Client: The target is a nucleotidyltransferase domain-containing protein from Chitiniphilus, possibly just one domain of it.

Target sequence: MSMEISNTWRRNELKVKLESLSDRGYQERVWVEGIMPHGVVHDDFDLAVHFIFDDTDLADDIQSCIGEFLFNQYEVDCVALVVKSIDVVFDRYGINRSDGFYIKTPEWDDVVFYAGKALSKLNELDEK

Starting minibinder: VTFEEVAERIAEEAETEEELYRRYQRLRRRVAAAIAALSAEERDEAERRRRERERGLFRRLLKERGFAQ

Predicted complex (target, then binder):
Amino acid sequence: MSMEISNTWRRNELKVKLESLSDRGYQERVWVEGIMPHGVVHDDFDLAVHFIFDDTDLADDIQSCIGEFLFNQYEVDCVALVVKSIDVVFDRYGINRSDGFYIKTPEWDDVVFYAGKALSKLNELDEK
Amino acid sequence: VTFEEVAERIAEEAETEEELYRRYQRLRRRVAAAIAALSAEERDEAERRRRERERGLFRRLLKERGFAQ
């Protein structure tokens, strides 16, 4: 029982957000063109933003998420880079741009990259 | 009936934190879909108002129900 979390459903939701943030093709098709996956009423960047900044403590106190839906400091370090990369985009361009605007910025490359890395880490640790 | 009033009703009715979150997300997604169907001019203003009213709301509801610290 060396790795245990209290909130499996929130962990699964984090992985869904990281998957969308790491997938440019999904972002173009779903967020920009509005072609939703089967069974999905709506998805966009703003839902990931709400999850990270409003619905959880990932942006405000990510250390407190250890034991709840993150396993350890390695996962915290990976996810914190995602949060920081989004903060960089918002610091430069503001928070009121379209999804199509944000995904075309140079800084968005870091968001995609770090989200993919964080997702891989969570999946790796779920397999152990 | 406002978004906040519906969200508060969901919070009162939910028996678990997961139920509260899933019902809140369904509400949020349906509102987002309705906004996406608006004209470009209407959409920008509606999106701004949505983001402002939703900031911190879910975490407040969790605390009020005793689901969060």

Consultant: Every structure and outcome here is computed by prediction, not measured in an assay.

Client: The first candidate changes the binder's glutamate 54 to aspartate. Glu54 hydrogen-bonds to and rests against the target's His50. What is the predicted effect on binding?

Consultant: Improvement, and a large one. Asp54 keeps both contacts, and the binder's Arg59 gains a hydrogen bond to the target's Thr56 backbone. The shorter acid may hold the histidine with less flexibility. This becomes the working design.

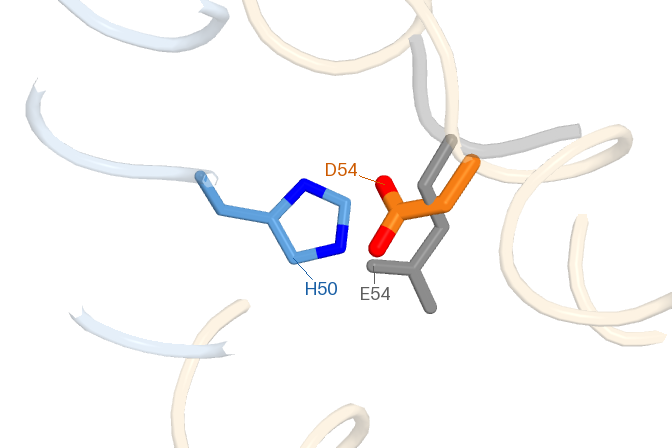
Binder glutamate 54 to aspartate beside target His50, with the old side chain gray, the new orange and target residues blue. Here and below, any dashes link polar atoms that lie close in one sampled model; the text goes by what most predictions agree on, which may be fewer bonds.

Client: Is phenylalanine 58 to arginine predicted to strengthen or weaken binding? The ring lies against the target's Asp55.

Consultant: To weaken it greatly. Arg58 forms a salt bridge with Asp55 but also approaches the target's Arg10, and that repulsion may outweigh the gain. Phe58 stays.

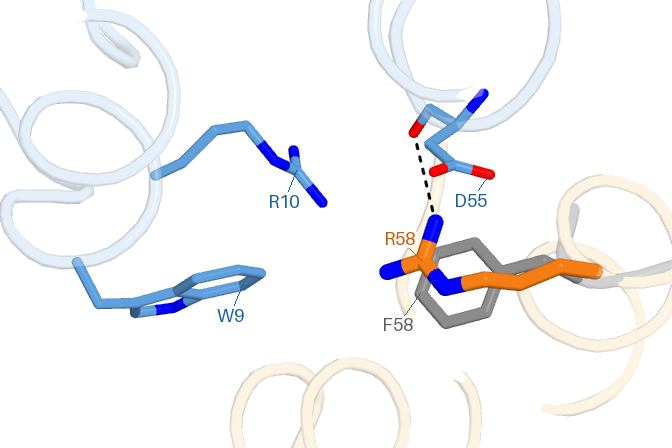
Binder phenylalanine 58 to arginine, with target Trp9, Arg10 and Asp55.

Client: Would arginine 29 to asparagine make a stronger or weaker candidate? Arg29 touches the target's His42 and Leu47, hydrogen-bonds to the His42 backbone and sits near the like-charged Lys17.

Consultant: Much weaker, the prediction suggests. Asn29 only leans on His42, and the binder's Ala33 loses that histidine. Asparagine suits helices poorly, which may unsettle this stretch.

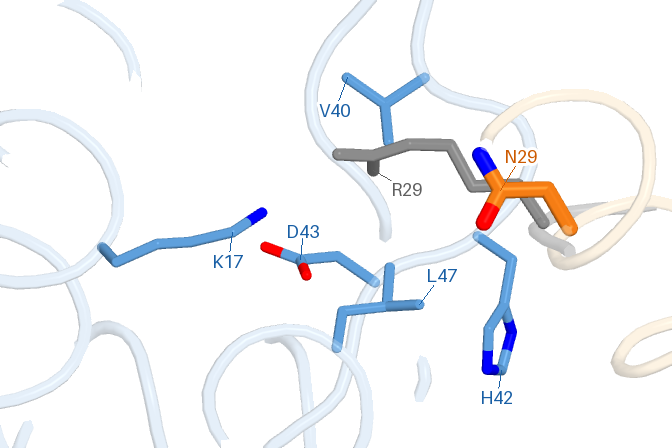
Binder arginine 29 to asparagine, with target Lys17, His42 and Leu47.

Client: Take glutamate 17 to leucine, arginine 28 to tyrosine and alanine 36 to tryptophan together. On the target, Glu17 touches Trp9 and pairs with Arg10, Arg28 lies on Leu47 and His50 and pairs with Asp55, and Ala36 grazes His42. The predicted consequence?

Consultant: A steep decline. Leu17 and Tyr28 keep the packing, Tyr28 hydrogen-bonds to target Asp46, and Trp36 reaches target Glu33 and Gly34. Both original salt bridges vanish, a plausible cost, though no single change can be blamed.

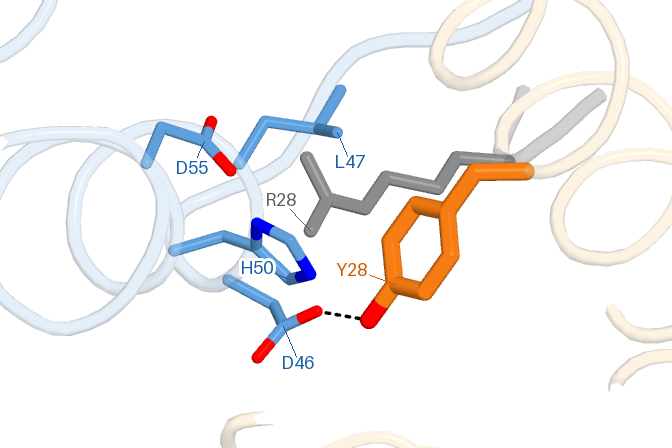
Binder arginine 28 to tyrosine, with target Asp46, Leu47, His50 and Asp55.

Client: Do glutamate 18 to asparagine, alanine 32 to leucine and phenylalanine 58 to leucine together strengthen or weaken predicted binding? The originals touch the target's Trp9, His42 and Asp55, respectively.

Consultant: They weaken it sharply. Each replacement keeps its partner and Leu32 adds target Leu47, while the binder's Glu17 slips off Trp9. The contacts don't identify a culprit.

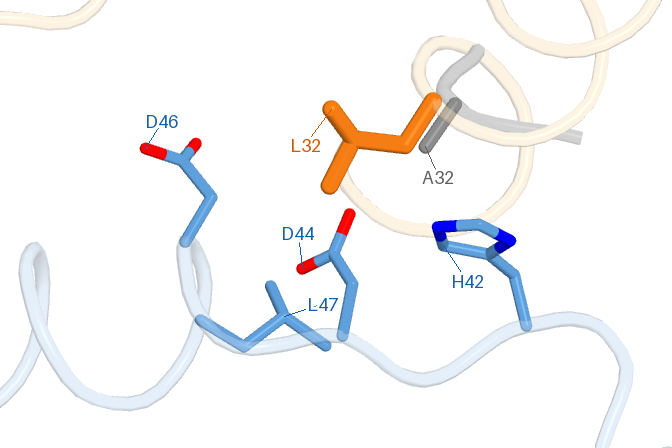
Binder alanine 32 to leucine, with target His42, Asp44, Asp46 and Leu47.

Client: What about glutamate 17 to histidine, arginine 29 to methionine and arginine 59 to tyrosine? Glu17 meets the target's Trp9 and Arg10, Arg29 its His42 and Leu47, and Arg59 its stretch from Asp54 to Asp57. Stronger or weaker?

Consultant: Far weaker, it seems: the prediction finds no reliable binding arrangement. Removing the charges that pair with target Arg10 and Asp57 may contribute, but the changes can't be separated.

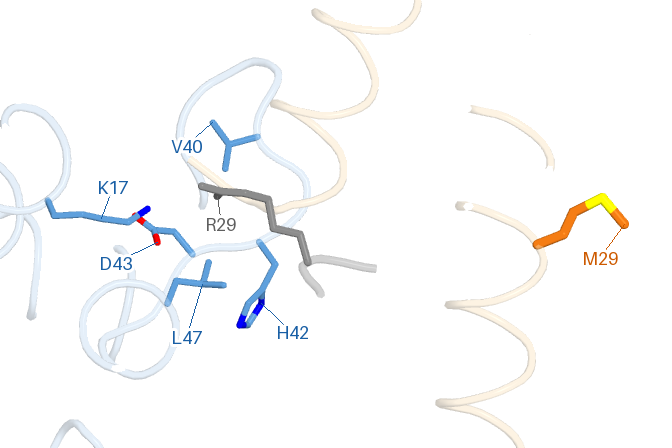
Binder arginine 29 to methionine, laid onto the earlier design's pose, with target Lys17, His42 and Leu47.

Client: What is expected of glutamate 18 to histidine? Glu18 rests on the target's Trp9.

Consultant: Decline. His18 still touches Trp9, so the contacts leave this unexplained. The working design keeps Glu18.

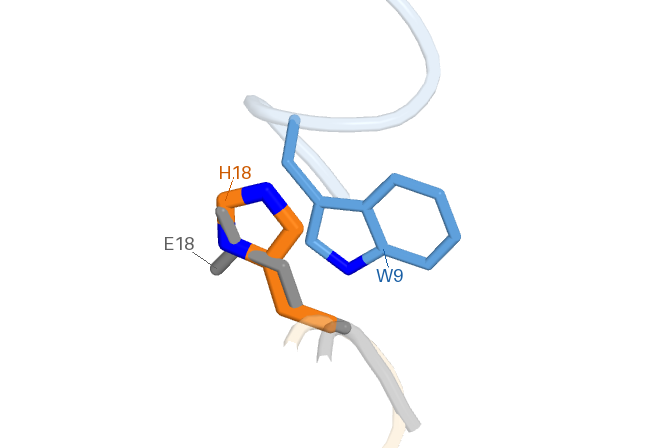
Binder glutamate 18 to histidine, with target Trp9.

Client: Now arginine 29 to glutamine, alanine 32 to glycine and arginine 59 to lysine. Arg29 and Ala32 both touch the target's His42, with Arg29 near its Lys17, and Arg59 pairs with its Asp57. Do they strengthen or weaken binding?

Consultant: They are predicted to strengthen it. Gln29 touches His42 without repelling Lys17, Gly32 makes only glancing contact, and Lys59 pairs with both target Asp57 and Asp60. The binder's Arg50 also gains a salt bridge to target Asp44. Better charge matching may explain it, though the credit belongs to the set. Since Gln29 also gives up the backbone bond and Leu47, those contacts look dispensable. All three changes enter the working design.

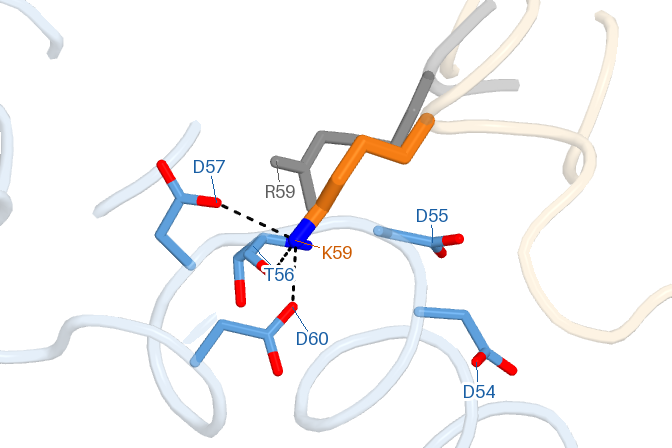
Binder arginine 59 to lysine, with target Asp55, Thr56, Asp57 and Asp60.

Client: Would phenylalanine 58 to histidine, at the contact with the target's Asp55, be stronger or weaker?

Consultant: Weaker, by prediction. His58 adds a hydrogen bond to Asp55, but the binder's Arg48 and Arg51 lose contacts elsewhere. Phenylalanine's broad nonpolar ring perhaps seats the binder better than a polar partner for Asp55 does.

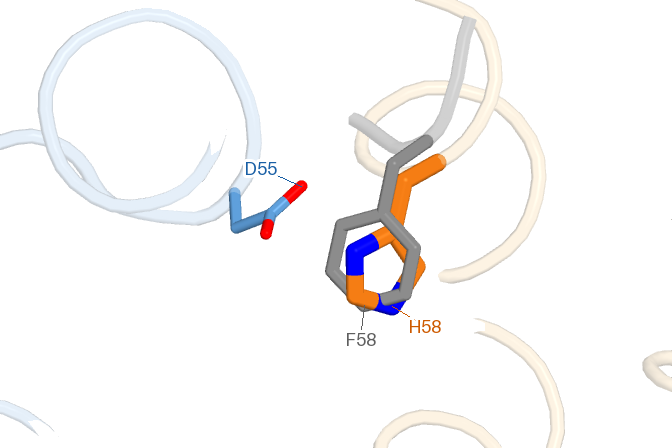
Binder phenylalanine 58 to histidine, with target Asp55.

Client: And the predicted consequence of the binder's aspartate 54 to isoleucine? Asp54 hydrogen-bonds to the target's His50.

Consultant: A large decline. Ile54 touches His50 but cannot hydrogen-bond to it, and the binder's Arg51 loses its salt bridge to target Asp99. The site appears to prefer a short hydrogen-bond acceptor.

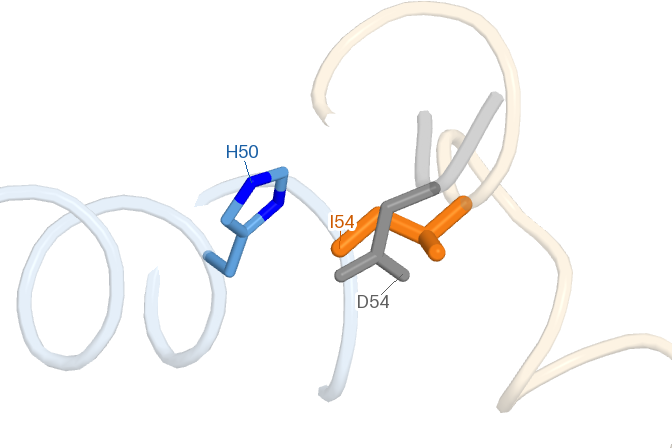
Binder aspartate 54 to isoleucine, with target His50.

Client: Does tyrosine 21 to leucine strengthen or weaken predicted binding? Tyr21 nestles among the target's Trp9, Glu13, Phe51 and Asp55, and hydrogen-bonds to Glu13.

Consultant: It weakens it severely, leaving no dependable placement on the target. Leucine lacks both the ring and the hydroxyl that probably anchor this spot.

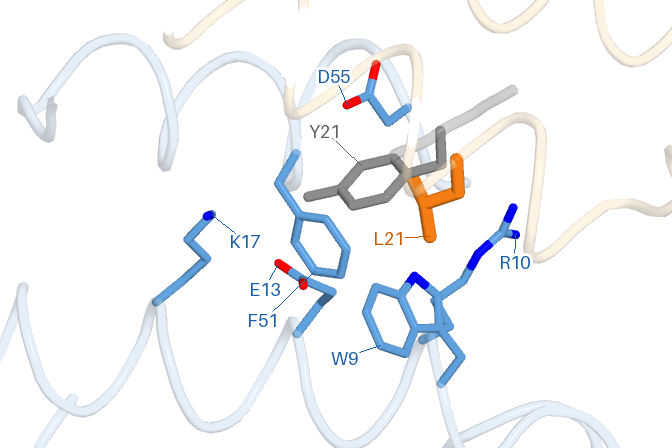
Binder tyrosine 21 to leucine, with target Trp9, Glu13, Phe51 and Asp55.

Client: Consider leucine 38 to methionine, leucine 57 to methionine and phenylalanine 67 to tryptophan. None of the originals steadily touches the target. A stronger or weaker candidate?

Consultant: Weaker, the model suggests. The replacements make no lasting contact either, so any effect is presumably indirect, perhaps through the binder's own packing.

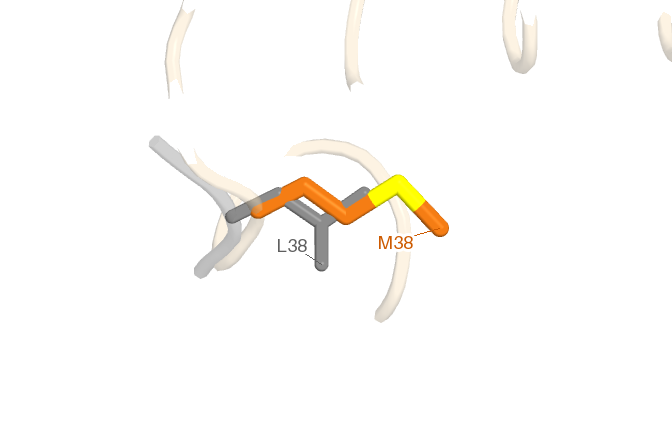
Binder leucine 38 to methionine, with no target residue near enough to draw.

Client: What is predicted for arginine 51 to proline? Arg51 pairs with the target's Asp46 and Asp99 and hydrogen-bonds to its Arg97 backbone.

Consultant: Decline. Pro51 holds none of these, and the binder's Asp54 lets go of target His50. Besides removing the charge, proline probably distorts the binder's third helix.

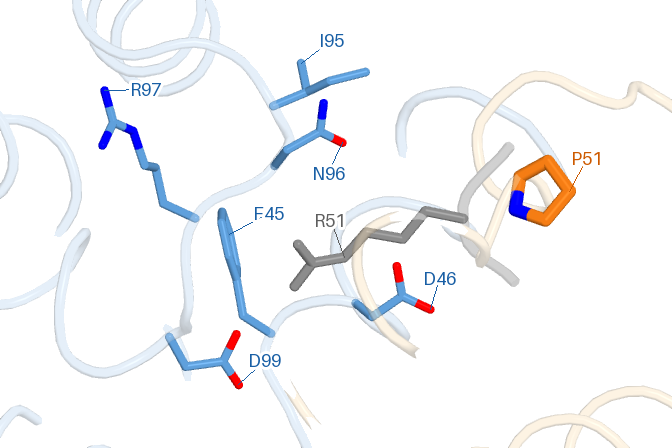
Binder arginine 51 to proline, with target Asp46, Arg97 and Asp99.

Client: Is tyrosine 21 to lysine expected to strengthen or weaken binding? This is the ring among the target's Trp9, Glu13, Phe51 and Asp55.

Consultant: To weaken it drastically, again with no trustworthy arrangement. Lysine could in principle pair with the acids, but neither it nor leucine seems able to replace a flat ring bearing a hydroxyl.

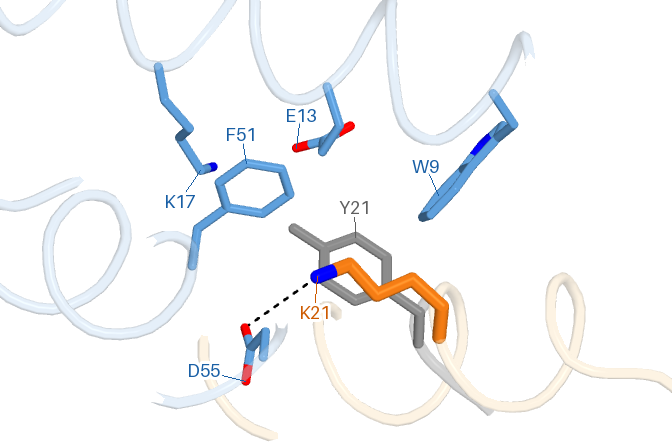
Binder tyrosine 21 to lysine, with target Trp9, Glu13, Phe51 and Asp55.

Client: Would phenylalanine 67 to tryptophan alone be stronger or weaker? Phe67 sits in a binder loop without steady target contact.

Consultant: Stronger, according to the prediction, so it joins the working design. Trp67 has no steady contact either, leaving the gain unexplained. The earlier decline therefore probably involved one or both methionines.

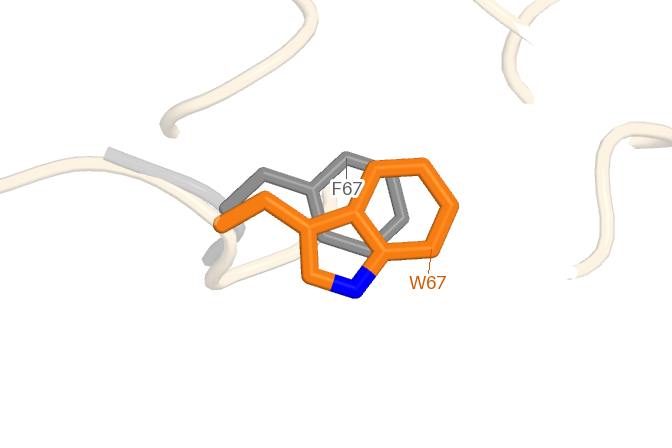
Binder phenylalanine 67 to tryptophan, with no target residue near enough to draw.

Client: What is the predicted consequence of arginine 30 to glutamate? Arg30, in the binder's second helix, makes no lasting target contact.

Consultant: Essentially none. Glu30 also stays clear of the target, which may be why reversing the charge matters so little. Arg30 remains.

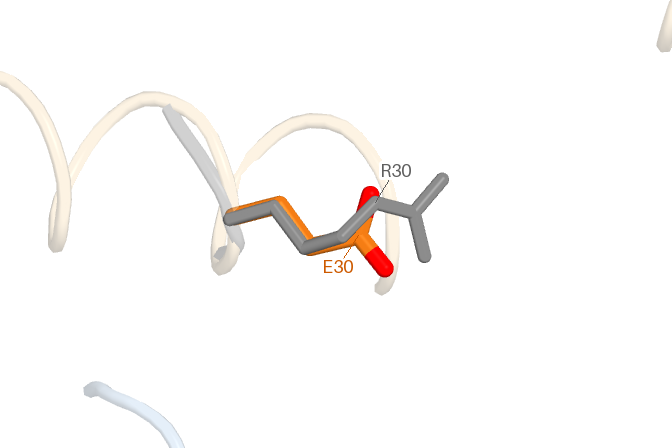
Binder arginine 30 to glutamate, with no target residue near enough to draw.

Client: Which design is best overall?

Consultant: The one carrying Gln29, Gly32, Asp54, Lys59 and Trp67. It is predicted to bind far better than the start, with a confidently modelled interface.

Final sequence: VTFEEVAERIAEEAETEEELYRRYQRLRQRVGAAIAALSAEERDEAERRRRERDRGLFKRLLKERGWAQ

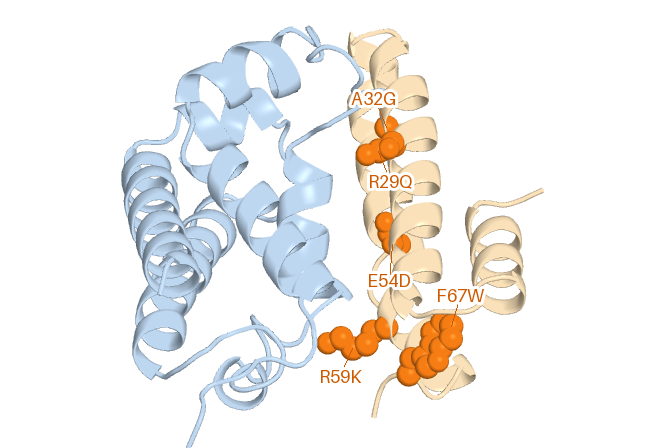
The final complex, with the target pale blue, the binder pale orange and side chains differing from the start as orange spheres.

Client: So what does this target want from a binder?

Consultant: The predictions favor tyrosine at binder position 21, packed against target Trp9 and Phe51 and hydrogen-bonded to Glu13. They also favor a short acid at 54 for target His50, and phenylalanine at 58 against target Asp55.

Around these, the modelled interface matches charges. The binder's Arg28 pairs with target Asp55, Arg50 with Asp44 and Asp46, Arg51 with Asp46 and Asp99, and Lys59 with Asp57 and Asp60. Binder Glu17 and Glu18 rest on target Trp9, with Glu17 also pairing with Arg10. Gln29, Gly32 and Lys59 are supported only as a group, and Trp67 helps for unclear reasons.

The predictions argue against leucine or lysine at binder position 21, histidine at 18, asparagine at 29, proline at 51, isoleucine at 54, and arginine or histidine at 58, where even a new salt bridge or hydrogen bond does not make up for the phenylalanine.